Editing a minibinder against spiggin C

Target, spiggin C from the stickleback Gasterosteus aculeatus: MTTQRRILAFSLSLASVFGTVELLKTKETQTYTCRTFGSGIVQPFQGESYYVRSDCPFTLTSFNVNQGEYSVTIRRGHNGLLVQVEIVLNNVTTLLQDGHVVVKNKSVSDPCDQKYQHIFKYGIYTRLKSSLLPFSVTWHNVHGRINSLWVTLEYTI

Starting binder, 70 residues: DPPARFRKFSVERDGNRYQISIFLERDSDGRPYVAIFIDRIRLDADGKAIGAAQIFQRILTSDEIERLLQ

Predicted starting complex, target first:
Amino acid sequence: MTTQRRILAFSLSLASVFGTVELLKTKETQTYTCRTFGSGIVQPFQGESYYVRSDCPFTLTSFNVNQGEYSVTIRRGHNGLLVQVEIVLNNVTTLLQDGHVVVKNKSVSDPCDQKYQHIFKYGIYTRLKSSLLPFSVTWHNVHGRINSLWVTLEYTI
Amino acid sequence: DPPARFRKFSVERDGNRYQISIFLERDSDGRPYVAIFIDRIRLDADGKAIGAAQIFQRILTSDEIERLLQ
Repeated sequence: MTTQRRILAFSLSLASVFGTVELLKTKETQTYTCRTFGSGIVQPFQGESYYVRSDCPFTLTSFNVNQGEYSVTIRRGHNGLLVQVEIVLNNVTTLLQDGHVVVKNKSVSDPCDQKYQHIFKYGIYTRLKSSLLPFSVTWHNVHGRINSLWVTLEYTI
Repeated sequence: DPPARFRKFSVERDGNRYQISIFLERDSDGRPYVAIFIDRIRLDADGKAIGAAQIFQRILTSDEIERLLQ
């Protein structure tokens, strides 16, 4: 209990300090982000956060641009952790499951050289980014299991 | 374990609302981690949101948290 209180208090202090320092640099890029974590919480692109308490597939976002489909669908296990993530970018399906990345039902172990999308790692994160839209999915793995995921739409002014 | 692992608060500056979101989570090994995000929300003259941008993201791992608390 005491350790958790100190972690929470430290985190709140950190957010107050870091927030003001970095804001002065990024005036030209607009991003909209949907976020979800192992607790089942979802912070949508707009509106209040809510909890998903089902292990049924749950679609975080879905839309079409021209004739290309874009979507992100998640499925959780009994413990709330993400057990499956399906990402569709311009009709190309990427499945994240059991520590594997499978594109169009083929397994991909590392950064993938896709024509209109690519996967790369930086630090503790892995990101799948579309080359056609400012749309990306970033996730954080621990021992091959997905603990956090967020979907980002970016606009450059 | 106690619930209530999410905090959100805002600060307004120069026609922007800066929304800080803090998630206290547990990884697949049951260890705590903290996810921090800051969004800049542009406001019009009436205070209505007309745009947003994520300007900061950070996950603090259990190892990082332990080092910072020592």

The site is mostly β-strand. The binder's fourth strand pairs with target T31, while its second and third strands cover target R35, F37, I41 and Q43. One binder loop reaches target V142, H143, R145 and N147. All structures and outcomes here are computed, and none is measured. Each variant is built on, and compared with, the best design so far, the incumbent.

1. The A52R variant is predicted to be beneficial and becomes the incumbent. Like alanine, this fourth-strand arginine pairs with the target T31 backbone and lies against Y32, but its other backbone hydrogen bond moves from Y32 to Q30. No salt bridge appears, so the gain may reflect a better-seated strand.

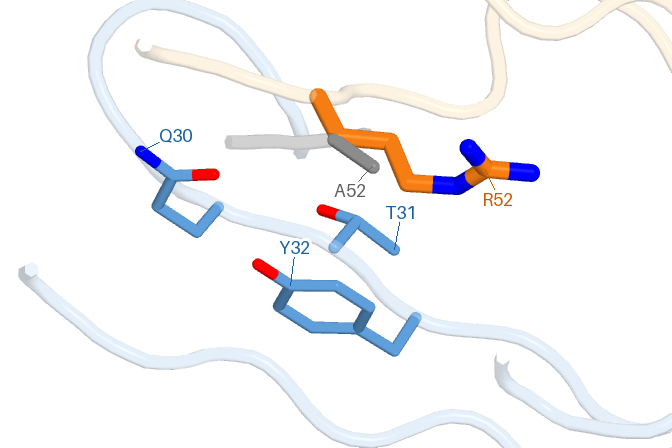
A52R beside target Q30, T31 and Y32, with the old side chain gray, the new one orange and target residues blue. Dashes in these pictures mark polar contacts in a single prediction; the discussion ignores those that don't recur across predictions.

2. Modeled next is S28D/L60A, which appears to impair binding. In the loop, serine hydrogen-bonds to the target V142 backbone and rests on R145, whereas aspartate only grazes N141 and H143. A60 gives up leucine's contact with target L14. The pose shifts and binder E25 loses target S39; either edit could be responsible.

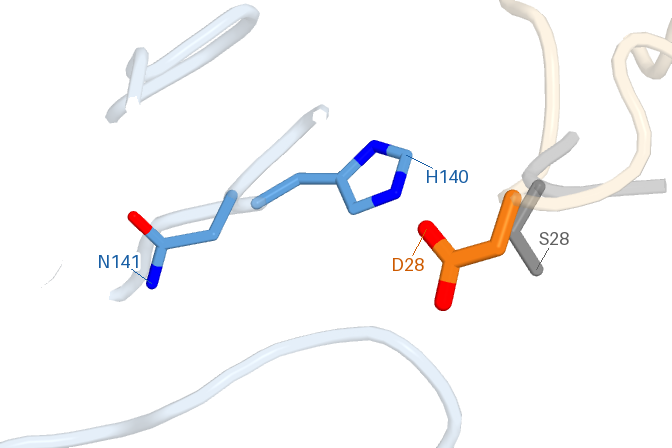
S28D near target H140 and N141, with the old binder laid onto the new pose.

3. With I55L, predicted binding weakens. Leucine loses isoleucine's contact with target L23, and binder R52 lets go of target T31 and Y32. A β-branched residue generally suits a strand better, which may matter this close to the paired backbone.

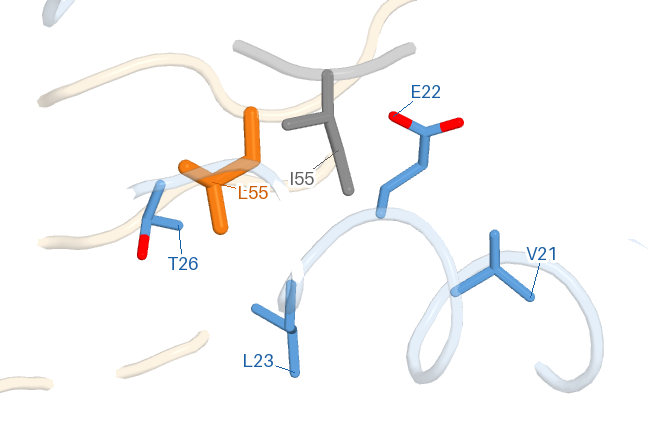
I55L with target V21, E22, L23 and T26.

4. Versus the incumbent, F37Y/F56W is expected to bind worse. On the third strand, tyrosine keeps target R35 and F37 but loses W150. On the fourth, tryptophan loses phenylalanine's packing against target F18 and V21. Both larger rings may fit poorly, though their effects cannot be separated.

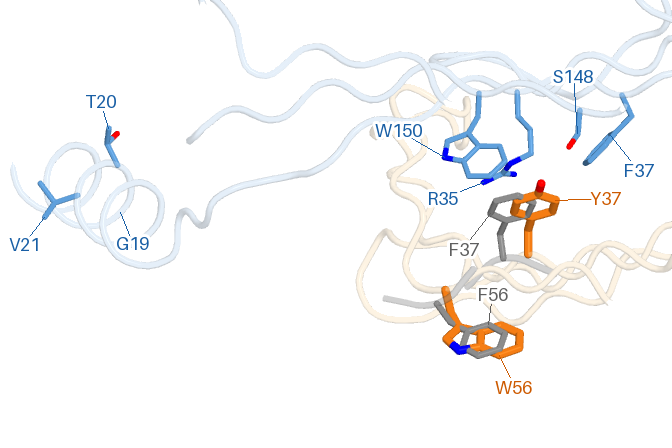
F37Y/F56W with target V21, R35, F37 and W150 among the residues drawn.

5. The binder is changed by I50Y/R52T, and the prediction is impairment. Y50 trades a backbone hydrogen bond to target Q30 for packing against E22 and K25, and the pose shifts. T52 retains arginine's backbone bonds but no longer touches target Y32, perhaps because it is too short.

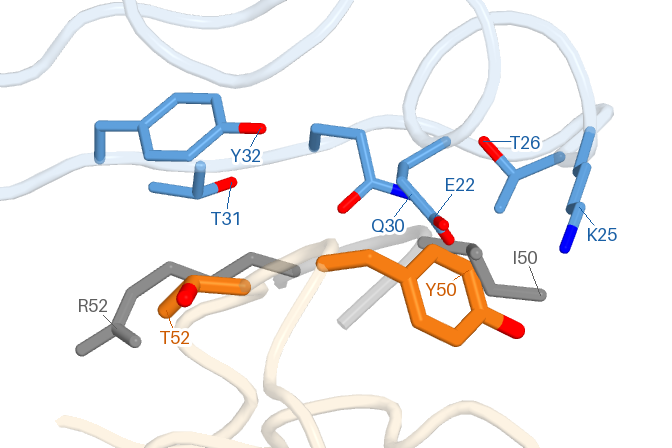
I50Y/R52T with target E22, K25, Q30, T31 and Y32.

6. With S21N/Y33F, predicted affinity is about the same, and the incumbent stays. On the second strand, asparagine takes over serine's hydrogen bond to target Q43. On the third, phenylalanine still lies against target F37 and N147 but cannot bond to the N147 backbone. The ring seems to matter more than its hydroxyl.

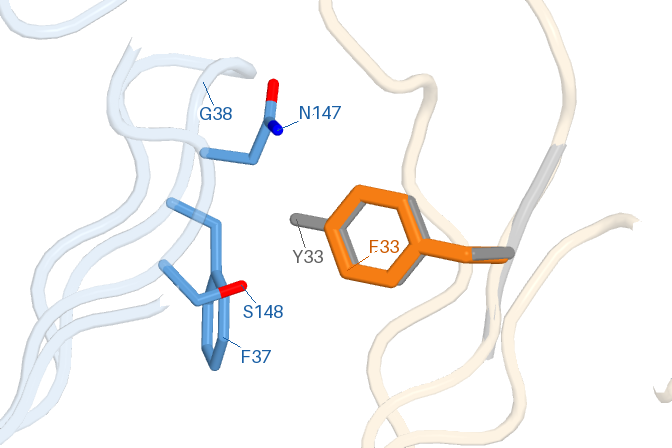
Y33F with target F37, G38, N147 and S148.

7. The Q54F/I55Q variant is computed to be strongly detrimental. F54 pairs with and leans on target T31, but cannot make glutamine's hydrogen bonds to T33 and R35. Q55 loses target L23, and the pose shifts. Reversing the polar and hydrophobic character of these neighbors probably mismatches both faces of the strand.

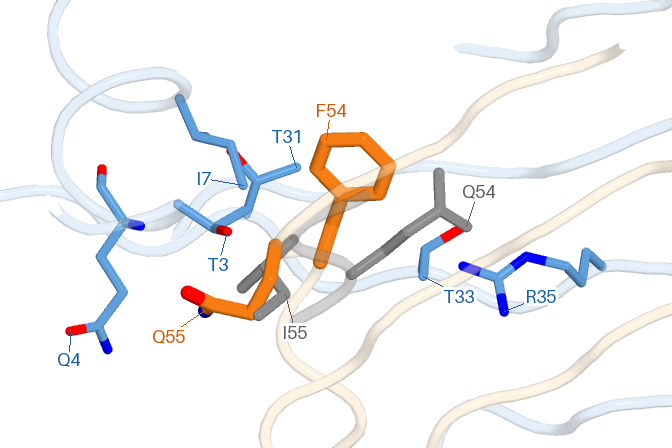
Q54F/I55Q near target T31, T33 and R35, with the old binder laid onto the new pose.

8. S21Y/R52Y appears in the model to impair binding severely. No reliable pose emerges, so there are no new contacts to read. Bulky rings replace the small serine at target Q43 and the flexible arginine beside Q30, T31 and Y32; crowding at either spot is plausible.

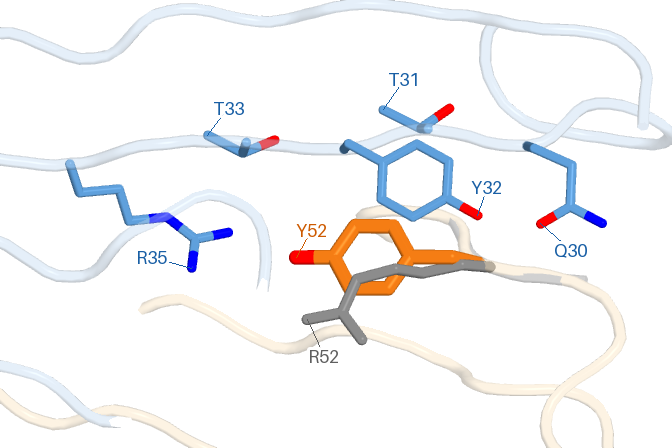
R52Y laid onto the earlier design's pose, beside target Q30 to T33 and R35.

9. With G51A/A53I, predicted binding improves, and both edits are carried forward. The old fourth-strand residues only brush target Q30 and T31. Now A51 packs against target Y32, and I53 against Q30 and Y32, plausibly burying more of that aromatic ring, although binder R52 loses its T31 pairing. Binder R17 also gains a salt bridge to target E48, but it does so in variants 2 to 4 too, so that alone is no explanation.

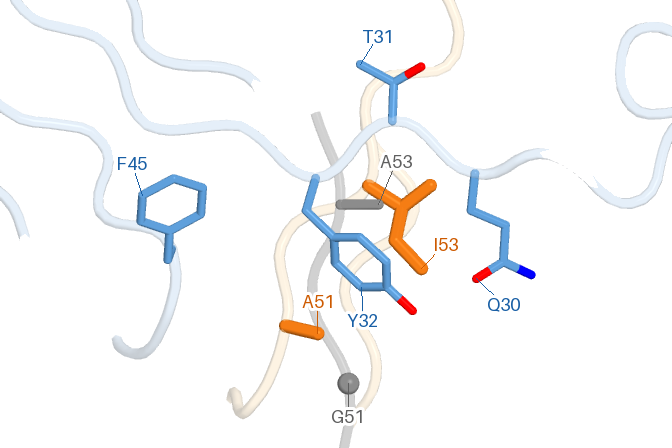
G51A/A53I with target Q30, T31, Y32 and F45, the old binder laid onto the new pose.

10. Against the new incumbent, L68F is predicted to bind about equally well and is not kept. In the binder's helix, phenylalanine retains leucine's contact with target F10 and adds R6. This patch, outside the main site, seems to accept either hydrophobe.

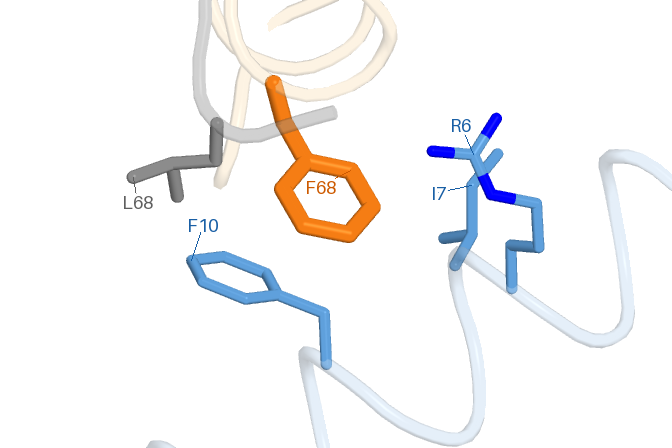
L68F with target R6, I7 and F10.

11. Introducing R17F/F37E brings a large predicted impairment, and the binder has no dependable placement. F17 cannot form the second-strand salt bridge to target E48, and E37 removes the ring lying on target R35 and F37. Glutamate might in principle pair with R35, but a charge probably suits the neighboring aromatic surface badly.

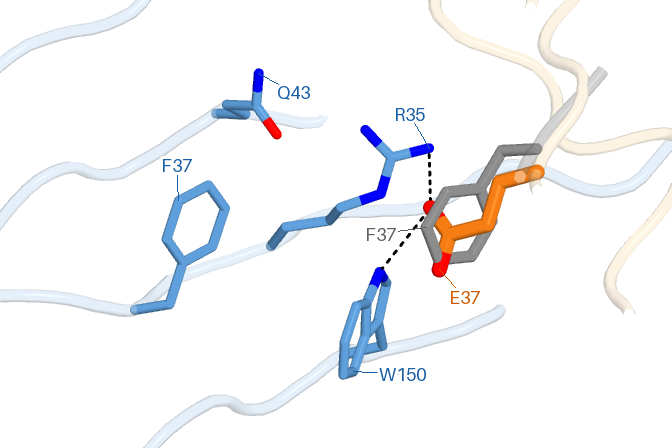
F37E with target R35, F37, Q43 and W150.

12. For P32G/D39N, expected affinity falls far below the incumbent's, and the pose is again uncertain. Both edits lie in the third strand. Asparagine lacks the charge behind aspartate's salt bridge to target R35, a likely cost. P32 has no stable target contact, but glycine could loosen the binder's fold.

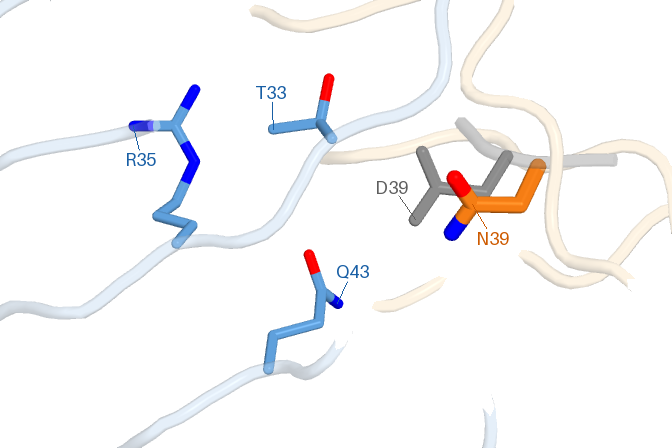
D39N with target T33, R35 and Q43.

13. The F9Y/L60I variant is predicted to be beneficial and takes over as incumbent. Neither position, in the first and fourth strands, touches the target consistently before or after. Binder D27 gains packing on target N147 while binder S28 loses a backbone bond to it. These contacts do not explain the gain.

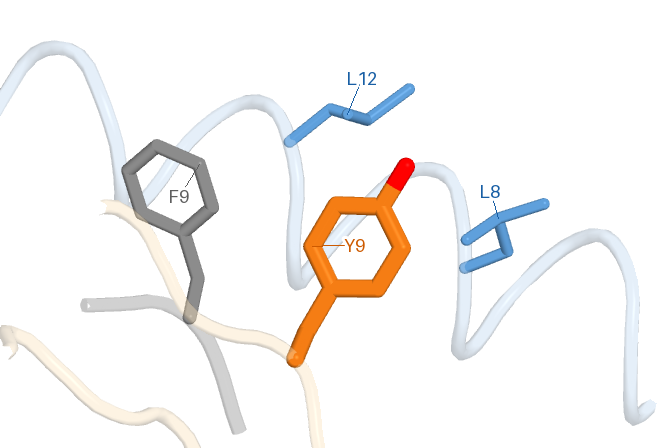
F9Y near target L8 and L12.

14. When I20V/R52Y is modeled, binding appears much impaired. By now the incumbent's R52 sits differently: it pairs with the backbones of target T33 and F45, packs against T33, Q43 and F45, and hydrogen-bonds to the P44 backbone. Tyrosine keeps only the F45 packing and adds a bond to the G47 backbone. Second-strand position 20 has no lasting target contact either way, so R52Y is the likelier cause, though an effect on the fold is possible.

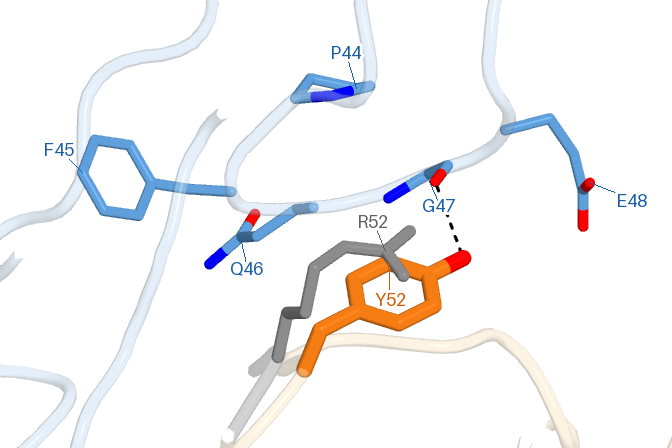
R52Y along target P44 to E48, with the old binder laid onto the new pose.

15. With I38V, computed binding weakens. The third-strand valine gains a contact with target F18, where isoleucine has no persistent partner, yet binder D27 loses target N147 and binder Y33 loses target F37. The missing methyl group may have helped hold the binder's sheet in shape.

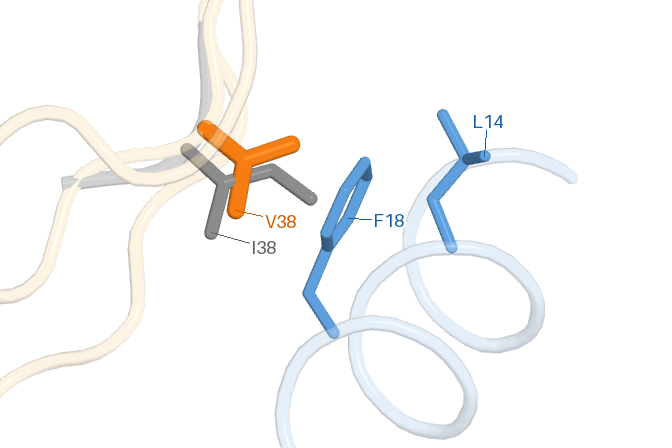
I38V with target L14 and F18.

16. Versus the incumbent, D39N/R52A is predicted to bind far worse, with no trustworthy pose. It removes both the salt bridge to target R35 and the long side chain spanning target T33, Q43 and F45. Alanine at 52 is compatible with a pose in the starting design, and both D39N variants lack one, which casts suspicion on the lost charge without isolating it.

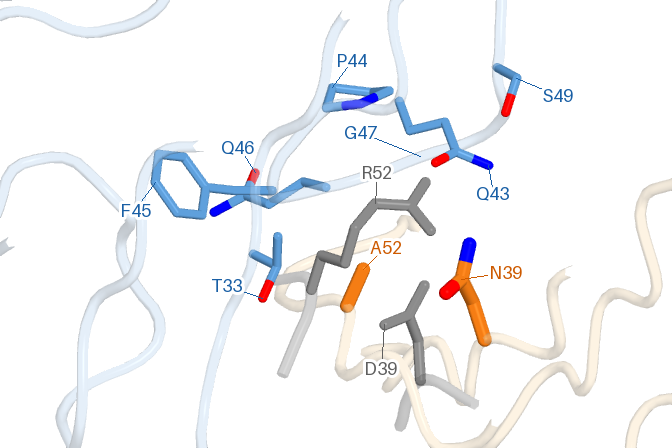
D39N/R52A with target T33, Q43 to G47 and S49.

The best design is variant 13, which carries F9Y/G51A/A52R/A53I/L60I and is predicted to bind far better than the start, with a confidently modeled interface.

Final sequence: DPPARFRKYSVERDGNRYQISIFLERDSDGRPYVAIFIDRIRLDADGKAIARIQIFQRIITSDEIERLLQ

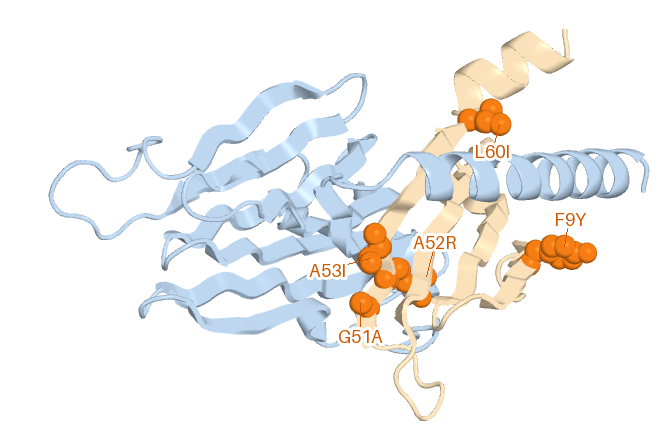
The final complex, with the target pale blue, the binder pale orange and side chains that differ from the start as orange spheres.

The predictions favor a binder whose fourth strand pairs with the target backbone at T31, T33 and F45. On that strand they favor alanine at 51 with isoleucine at 53 against target Y32, and a long, flexible arginine at 52, despite the like charge of target R35 nearby. Isoleucine is preferred to leucine at 55. Target R35 appears to want polar partners: aspartate at binder 39 and glutamine at 54.

Around target F37, the favored design places aromatic rings at binder 23, 33 and 37, and the one at 33 can apparently do without its hydroxyl. It keeps a small hydrogen-bonding residue at 21 for target Q43 and serine at 28 for the V142 backbone.

The models disfavor shortening I38 and, on evidence from paired edits only, tyrosine at 52, a neutral residue at 39, an acid at 28 or 37, and larger rings at 37 and 56.